The starting design is a 68-residue minibinder with three helices, directed at a stanniocalcin family protein from Tetrahymena thermophila. Modelling finds no reliable way for it to sit on this target. All structures and binding changes here come from computation, and none has been checked by measurement.

Target sequence: MRIQNTLLIIFALSGLALCFDSQYCLNEGLSNKDCGWYTNCLENAYSCGSDGYPVGYGFKYCSRFVEKYNNFSAPAKKWIDGTLSCLKTSLKDTLVNKSKYTCDNVKKIAFDSHPKCYVENGFCELFTKADIQEIYSTILSLTSVYQFMDFLSLQSIKQVTVVAYECLQSKL

Starting design: MSKEELKELAEQLKEMIEAFDEAEENGDDDLKDAFRELMGGDSGNIEEAFMEFAMFFLEAIVVLAKDK

Predicted complex (target, then binder):
């Protein structure tokens, strides 16, 4: 019995839907380290382009953290795991209600979620509960992920300032 | 740092966040002027917060490594 070309027509019709897997994108994809979520889920829904948040920031920095993952300490790896999931989860509503948001809204929501995701997943403790050599190693690993030029915007400076404030508050 | 000094630094960072929020609300053309006003005049506390923060991420490695 041959597998017939009529099944290829059915597969072609499925491709016309340009499916993103909503089960994956709204559930498993939020909680893992799959950076393809930013392209296959978020960019697929919004088409913000290579300079937009999903590709130009979300995918870019998720991929850099995953690429450098083994350079991080065990506490920093736990922070990465939680933060990457937290950042994707913060954007879940933009996939559920995608008709209510623009690419600019997605970018603002994503950036505004960074301080909370960082602090909730143990960012402050990477510095307050580590010896000097561990701090040095963590900073060196972080500088290998981030591109300095991306920190020259007011948005980035504000977010970094909020993280510092929240870390300081947690010590008081 | 003493607990009181940490509290003062936290208040300075909060004021900077509020200033950045206000500058963003007024438009991007005012961002550099708002930053200059925060850093200028009698704003040494704000400048110290900015320097301390910048050292935390970009230059803290050198200072922290020398302190061990």
């Amino acid at each position: 019995m041959r597998i017939q070309n009529t099944l290829l027509i059915i597969f072609a019709l499925s491709g016309l839907a340009l499916c993103f897997d909503s089960q994956y994108c709204l559930n498993e994809g939020l909680s893992n380290k799959d950076c393809g979520w930013y392209t296959n889920c978020l960019e697929n829904a919004y088409s913000c382009g290579s300079d937009g948040y999903p590709v130009g920031y979300g995918f870019k920095y998720c991929s850099r953290f995953v690429e450098k993952y083994n350079n991080f300490s065990a506490p920093a790896k736990k922070w990465i795991d939680g933060t990457l999931s937290c950042l994707k989860t913060s954007l879940k509503d933009t996939l559920v209600n995608k008709s209510k948001y623009t690419c600019d809204n997605v970018k603002k929501i994503a950036f505004d979620s960074h301080p909370k995701c960082y602090v909730e997943n143990g960012f402050c403790e990477l510095f307050t509960k580590a010896d000097i050599q561990e701090i040095y190693s963590t900073i060196l690993s972080l500088t290998s992920v981030y591109q300095f030029m991306d920190f020259l915007s007011l948005q980035s400076i504000k977010q970094v300032t909020v993280v510092a404030y929240e870390c300081l508050q947690s010590k008081l | 740092m003493s607990k009181e000094e940490l509290k003062e630094l936290a208040e300075q960072l909060k004021e900077m966040i509020e200033a950045f929020d206000e500058a963003e609300e007024n438009g991007d053309d005012d961002l550099k002027d708002a930053f200059r006003e925060l850093m200028g005049g009698d704003s040494g506390n704000i400048e110290e917060a900015f320097m301390e923060f910048a050292m935390f991420f970009l230059e803290a490695i050198v200072v922290l490594a020398k302190d061990k």

Each mutant is made from the current lead, initially the starting design, and compared with it. Mutations are always in the binder, and residues numbered above 100 belong to the target.

## Mutant 1

Problem: With no settled pose, Leu13 (helix 1) and Phe57 (helix 3) have no known partners. Does Leu13→Ile/Phe57→Tyr weaken or strengthen predicted binding?

Solution: It weakens predicted binding. The pose stays uncertain, so contacts cannot explain why.

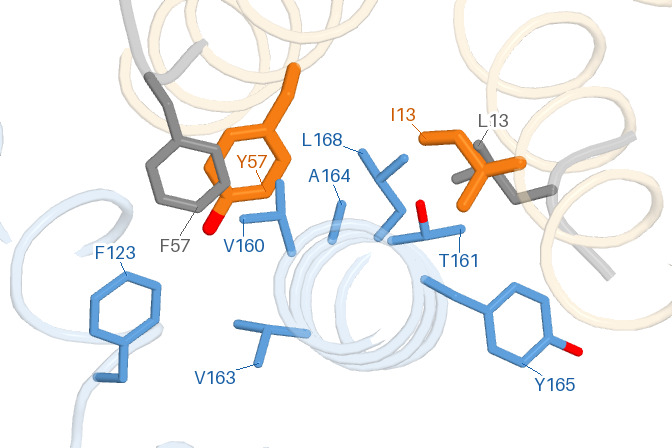
Leu13→Ile/Phe57→Tyr near target Val160, Ala164 and Leu168, with old side chains gray, new ones orange and target residues blue. Dashes in these pictures mark polar contacts in a single prediction; a bond that most other predictions lack is treated as absent in the text.

## Mutant 2

Problem: Lys3 and Met16, in helix 1, also lack defined contacts. How does Lys3→Met/Met16→Leu affect the computed favourability of binding?

Solution: Computed favourability goes down. No dependable pose emerges, and neither mutation can be singled out.

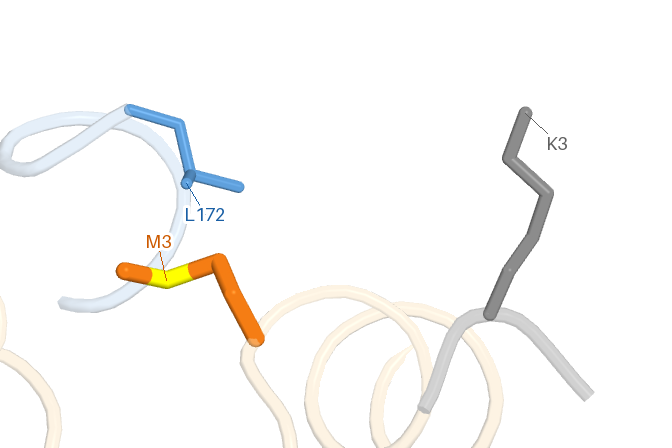
Lys3→Met with target Leu172.

## Mutant 3

Problem: Phe57 and Leu58 are helix 3 neighbours without established partners. What impact does Phe57→Gln/Leu58→Tyr have on predicted binding strength?

Solution: Predicted strength decreases, and placement remains unresolved. Both side chains become more polar, which might disturb hydrophobic packing.

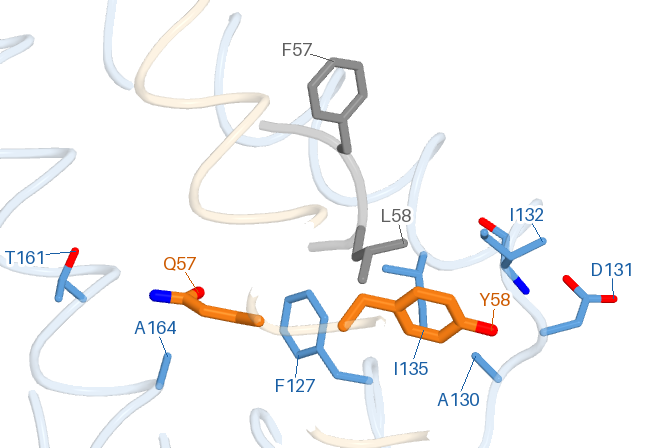
Phe57→Gln/Leu58→Tyr with target residues including Phe127, Ile135 and Ala164.

## Mutant 4

Problem: Leu31 (helix 2) and Phe53 (helix 3) have no assignable contacts. Is Leu31→Phe/Phe53→Pro likely to make the binder stickier?

Solution: No, it is predicted to be less sticky, again without a settled pose. Proline lacks a backbone amide hydrogen and may disrupt helix 3.

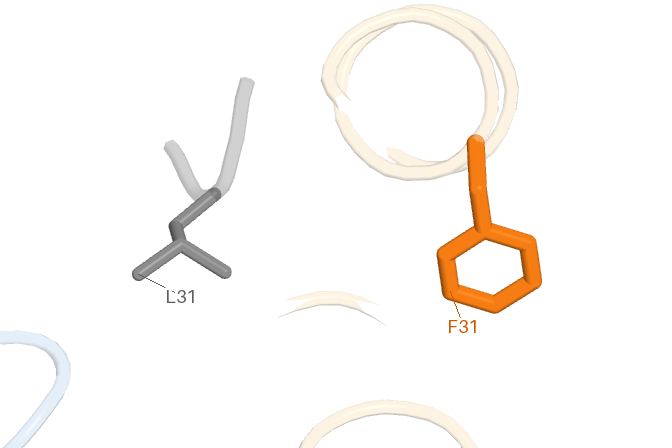
Leu31→Phe, with no target residue close enough to draw.

## Mutant 5

Problem: What Ile61 touches from helix 3 is unclear. What does Ile61→Met do to predicted affinity?

Solution: It leaves predicted affinity about the same. Exchanging a branched hydrophobic side chain for a flexible one does not settle the pose.

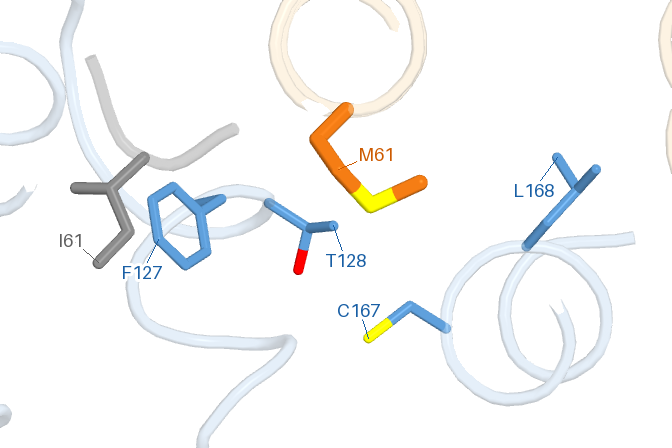
Ile61→Met with target Phe127, Thr128, Cys167 and Leu168.

## Mutant 6

Problem: Glu24, in helix 1, has no dependable partner. Does the charge reversal Glu24→Lys weaken or strengthen modelled binding?

Solution: Modelled binding weakens. This position may prefer a negative charge, although there is no reliable pose to show why.

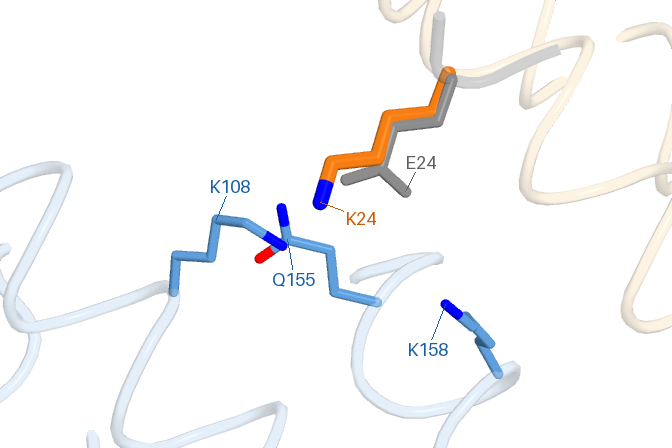
Glu24→Lys with target Lys108, Gln155 and Lys158.

## Mutant 7

Problem: Leu64, late in helix 3, has no defined contacts. How does Leu64→Ala affect the computed favourability of binding?

Solution: Computed favourability is essentially unaffected. With the binder still unplaced, this says little about leucine's value in a formed interface.

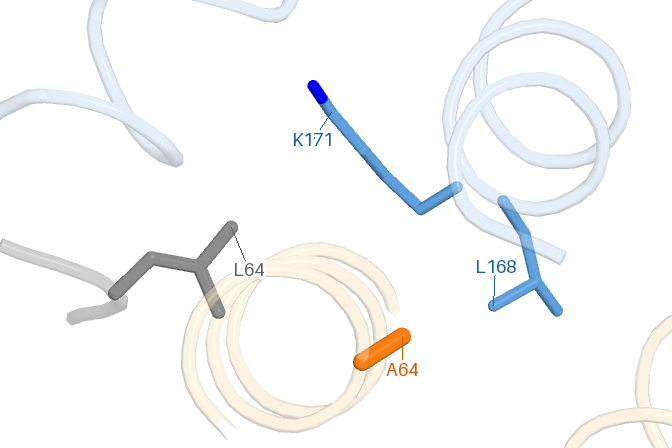
Leu64→Ala with target Leu168 and Lys171.

## Mutant 8

Problem: Neither Ala34 (helix 2) nor Phe57 has an established contact. What impact does Ala34→Ile/Phe57→Met have on predicted binding strength?

Solution: Predicted strength increases, a credible pose appears, and this becomes the current lead. Met57 rests against target Val160 and Ala164, while Ile34 only grazes Leu154. Flexible, nonpolar methionine may fit this patch better than phenylalanine, tyrosine or glutamine, though position 57 never changes alone.

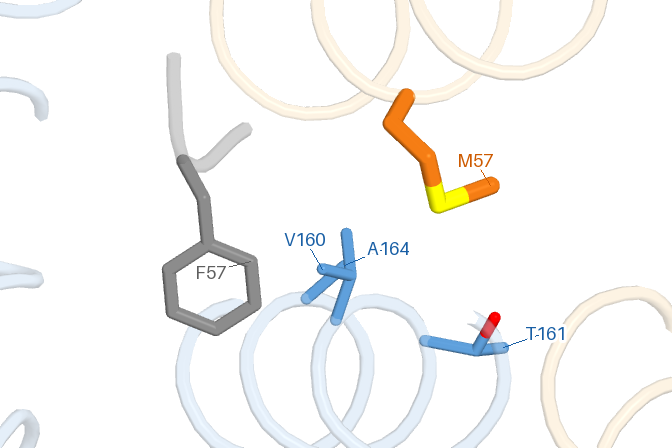
Phe57→Met with target Val160, Thr161 and Ala164.

## Mutant 9

Problem: In helix 1, Leu6 touches target Leu168 and Leu172, and Ala10 touches Leu168. Is Leu6→Ala/Ala10→Lys likely to make the binder stickier?

Solution: Yes, it is predicted to be stickier, and it takes the lead. Ala6 keeps only Leu172, but Lys10 reaches across Tyr165, Leu168, Gln169 and Leu172. Binder Leu64 loses touch with Lys171. Lysine's long hydrocarbon stem probably covers more surface, perhaps using room freed at position 6.

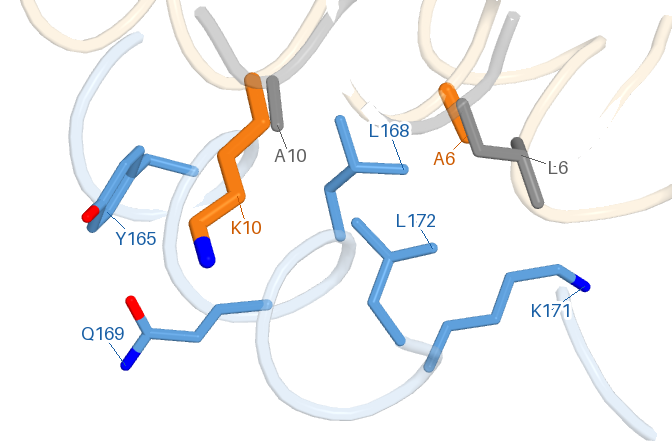
Leu6→Ala/Ala10→Lys with target Tyr165, Leu168, Gln169 and Leu172.

## Mutant 10

Problem: Phe20 (helix 1) lies against target Leu154, Ile157, Lys158 and Thr161, and Phe53 against Ile157 and Val160. What does Phe20→Leu/Phe53→Tyr do to predicted affinity?

Solution: It raises predicted affinity, and both mutations carry forward. Leu20 keeps the same partners. Tyr53 retains the ring's packing and adds hydrogen bonds to Thr161 and the Ile157 backbone. Binder Glu24 gains contact with Leu154 as Leu31 loses it. The new hydroxyl is a plausible cause, though Leu20 may contribute.

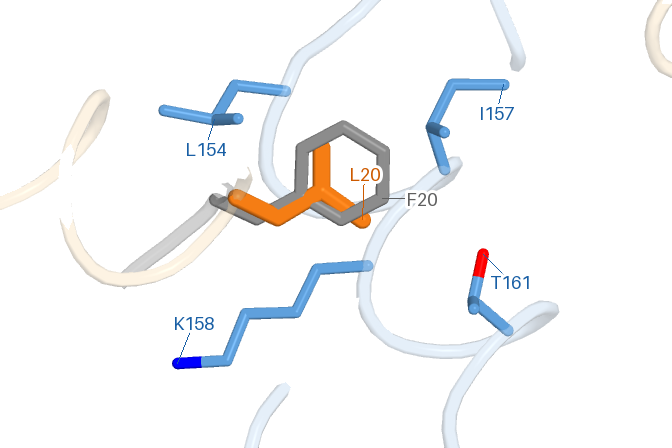
Phe20→Leu with target Leu154, Ile157, Lys158 and Thr161.

## Mutant 11

Problem: Glu15, in helix 1, makes no lasting target contact. Does Glu15→Thr weaken or strengthen predicted binding?

Solution: Neither; predicted binding holds steady, and the lead stays. Thr15 is also off the interface, which probably explains the tolerance. Binder Glu47 shifts from target Phe148 to Met149.

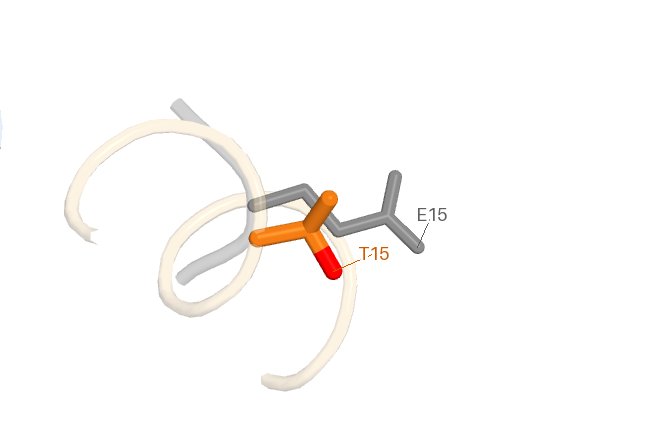
Glu15→Thr, with no target residue near enough to show.

## Mutant 12

Problem: Ile61 contacts target Phe127, while Lys68, in the terminal loop, has no regular partner. How does Ile61→Leu/Lys68→Arg affect the computed favourability of binding?

Solution: Computed favourability is about the same, so neither mutation is kept. Leu61 adds Ile139, and Arg68 hydrogen-bonds to the Ala130 backbone. These gains may be offset as binder Glu47, Phe50 and Tyr53 lose contact with Phe148, Ile157 and Val160, respectively.

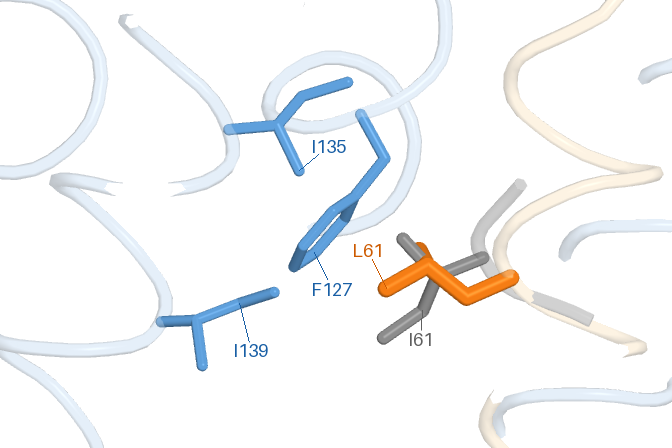
Ile61→Leu with target Phe127, Ile135 and Ile139.

## Mutant 13

Problem: Leu9 (helix 1) touches target Leu168, and Leu31 touches Leu152 and Ser153. What impact does Leu9→Thr/Leu31→Thr have on predicted binding strength?

Solution: Predicted strength decreases. Thr9 falls out of contact, while Thr31 keeps its partners. Helix 3 gains contact with Leu168, but binder Tyr53 stops packing against Ile157 and Val160, and Glu24 leaves Leu154. Threonine is smaller, more polar and less helix-friendly than leucine, so the interface may shift unfavourably.

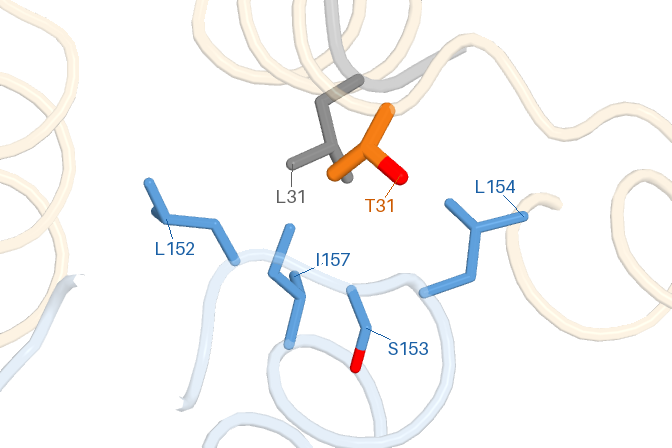
Leu31→Thr with target Leu152, Ser153, Leu154 and Ile157.

## Mutant 14

Problem: Tyr53 meets target Ile157, Val160 and Thr161 through packing and hydrogen bonds, and Ile61 rests on Phe127. Is Tyr53→Ile/Ile61→Asp likely to make the binder stickier?

Solution: No, it is predicted to be far less sticky, and the pose becomes unreliable. Isoleucine cannot supply tyrosine's hydrogen bonds, and aspartate brings charge to a hydrophobic patch. Either or both could be responsible.

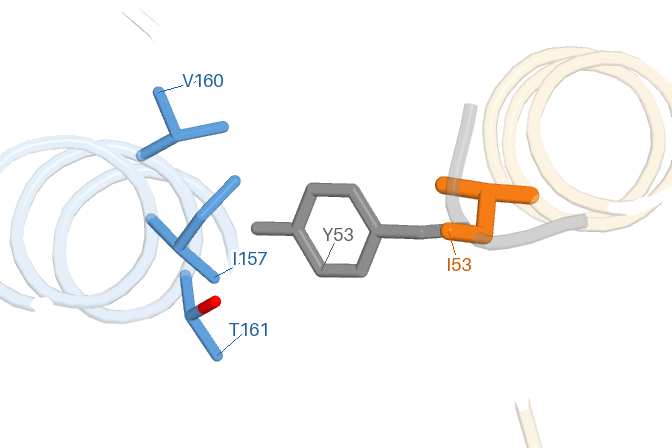
Tyr53→Ile with target Ile157, Val160 and Thr161.

## Mutant 15

Problem: Ala60, in helix 3, has no persistent target contact. What does Ala60→Val do to predicted affinity?

Solution: It raises predicted affinity and gives a new lead. Val60 reaches target Leu168, which also gains binder Leu13 while losing Leu9. Binder Leu64 now meets Phe127. Valine's extra methyl groups probably fill a gap, and this single mutation earns the credit.

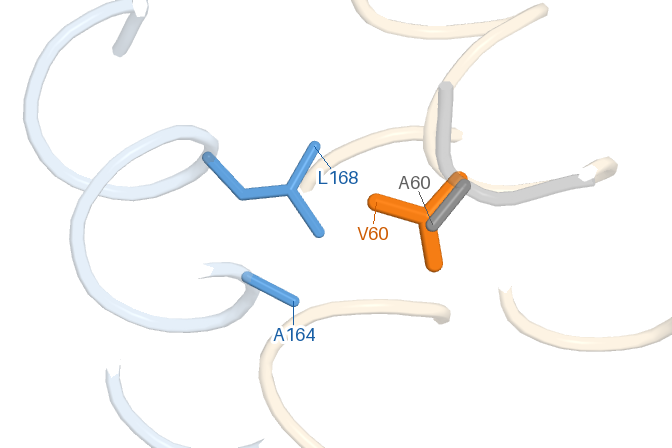
Ala60→Val with target Ala164 and Leu168.

## Mutant 16

Problem: Lys7 (helix 1) touches target Leu172, and Tyr53 bonds to Ile157 and Thr161 while packing against Ile157 and Val160. Does Lys7→Trp/Tyr53→Arg weaken or strengthen modelled binding?

Solution: Modelled binding weakens. Trp7 still touches Leu172. Arg53 preserves the hydrogen bonds but loses the packing, and neighbouring contacts rearrange. Hydrogen bonding alone may be insufficient here, although Trp7 could share responsibility.

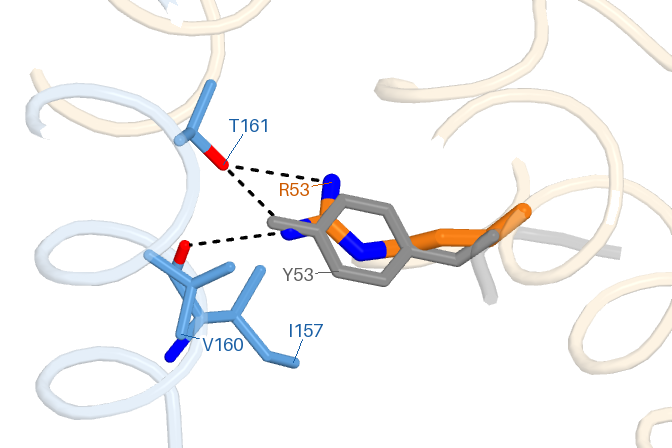
Tyr53→Arg with target Ile157, Val160 and Thr161.

## Mutant 17

Problem: Lys10 spans target Tyr165, Leu168, Gln169 and Leu172, here also hydrogen-bonding to Gln169. Tyr53 engages Ile157, Val160 and Thr161. How does Lys10→Ile/Tyr53→Val affect the computed favourability of binding?

Solution: Computed favourability goes down. Ile10 keeps the packing without the hydrogen bond, and Val53 makes no lasting contact. Both replacements lack a polar tip, and valine is probably too short to reach.

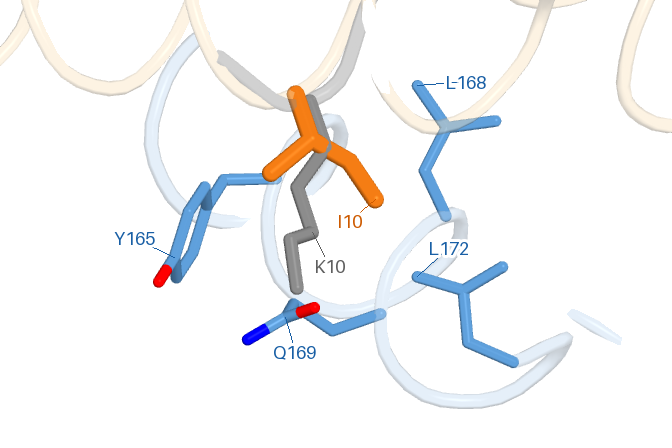
Lys10→Ile with target Tyr165, Leu168, Gln169 and Leu172.

## Mutant 18

Problem: Glu22, in helix 1, has no regular target partner. What impact does Glu22→Lys have on predicted binding strength?

Solution: Predicted strength is essentially unaffected, and the lead stands. Binder Lys7 slips off Leu172, but Lys22 stays clear of the target, so its charge probably matters little.

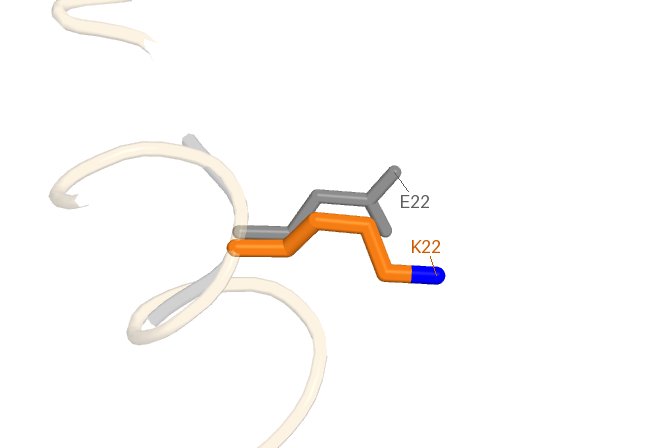
Glu22→Lys, with no target residue within drawing range.

## Mutant 19

Problem: Ala23 (helix 1) touches target Leu154, and Phe50 (helix 3) lies against Phe148 and Phe151. Is Ala23→Pro/Phe50→Met likely to make the binder stickier?

Solution: No, it is predicted to be much less sticky. Pro23 and binder Glu24 both lose Leu154, and Leu20 loses Thr161. Met50 keeps Phe148 but trades Phe151 for Leu152 and Ile157. Proline probably distorts helix 1, and losing the aromatic ring may add to the cost.

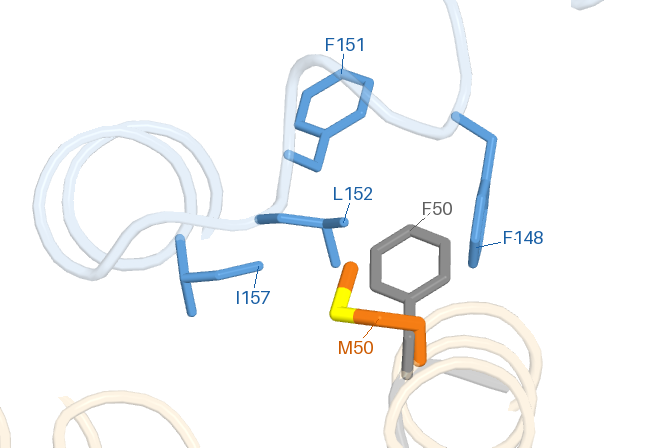
Phe50→Met with target Phe148, Phe151, Leu152 and Ile157.

## The final design

Mutant 15 is the best overall, carrying Leu6→Ala/Ala10→Lys/Phe20→Leu/Ala34→Ile/Phe53→Tyr/Phe57→Met/Ala60→Val. It is predicted to bind far better than the starting design, with a confidently modelled interface.

Final sequence: MSKEEAKELKEQLKEMIEALDEAEENGDDDLKDIFRELMGGDSGNIEEAFMEYAMFMLEVIVVLAKDK

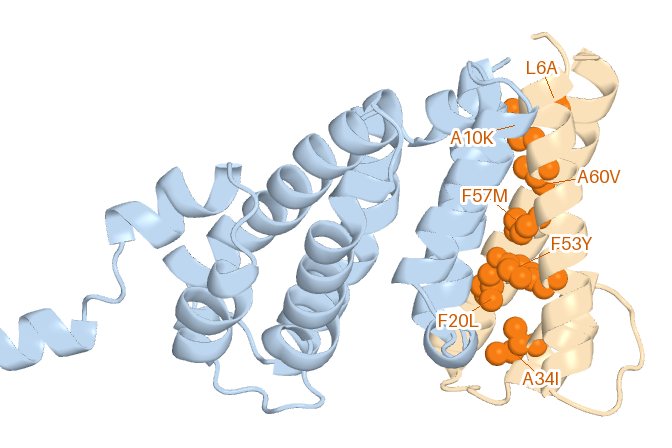
The final complex, with the target pale blue, the binder pale orange and side chains that differ from the start as orange spheres.

## What this target wants

The predictions favor binder helices 1 and 3 covering the largely helical target stretch from Leu154 to Leu172. Nonpolar side chains suit its centre: Leu13, Ile17 and Leu20 on one side, and Met57 and Val60 on the other. Binder Ile61 and Leu64 extend this surface to target Phe127, with leucine also tolerated at 61, and Phe50 meets the rings of Phe148 and Phe151.

Positions 10 and 53 appear to need reach, packing surface and a polar tip together, as lysine and tyrosine provide, although neither is tested alone. Acidic side chains suit positions 21 and 24: both form salt bridges with target Lys158, and Glu24 also pairs with Lys108. That may explain the predicted loss with Glu24→Lys, while positions 15 and 22, off the interface, tolerate their substitutions.

The predictions argue against proline in the contacting helices, positive charge at 24, negative charge at 61, threonine at 9 and 31 together, and any replacement at 53 that gives up tyrosine's packing or hydrogen bonds. Apart from the charge at 24, these cautions are inferred from paired mutations.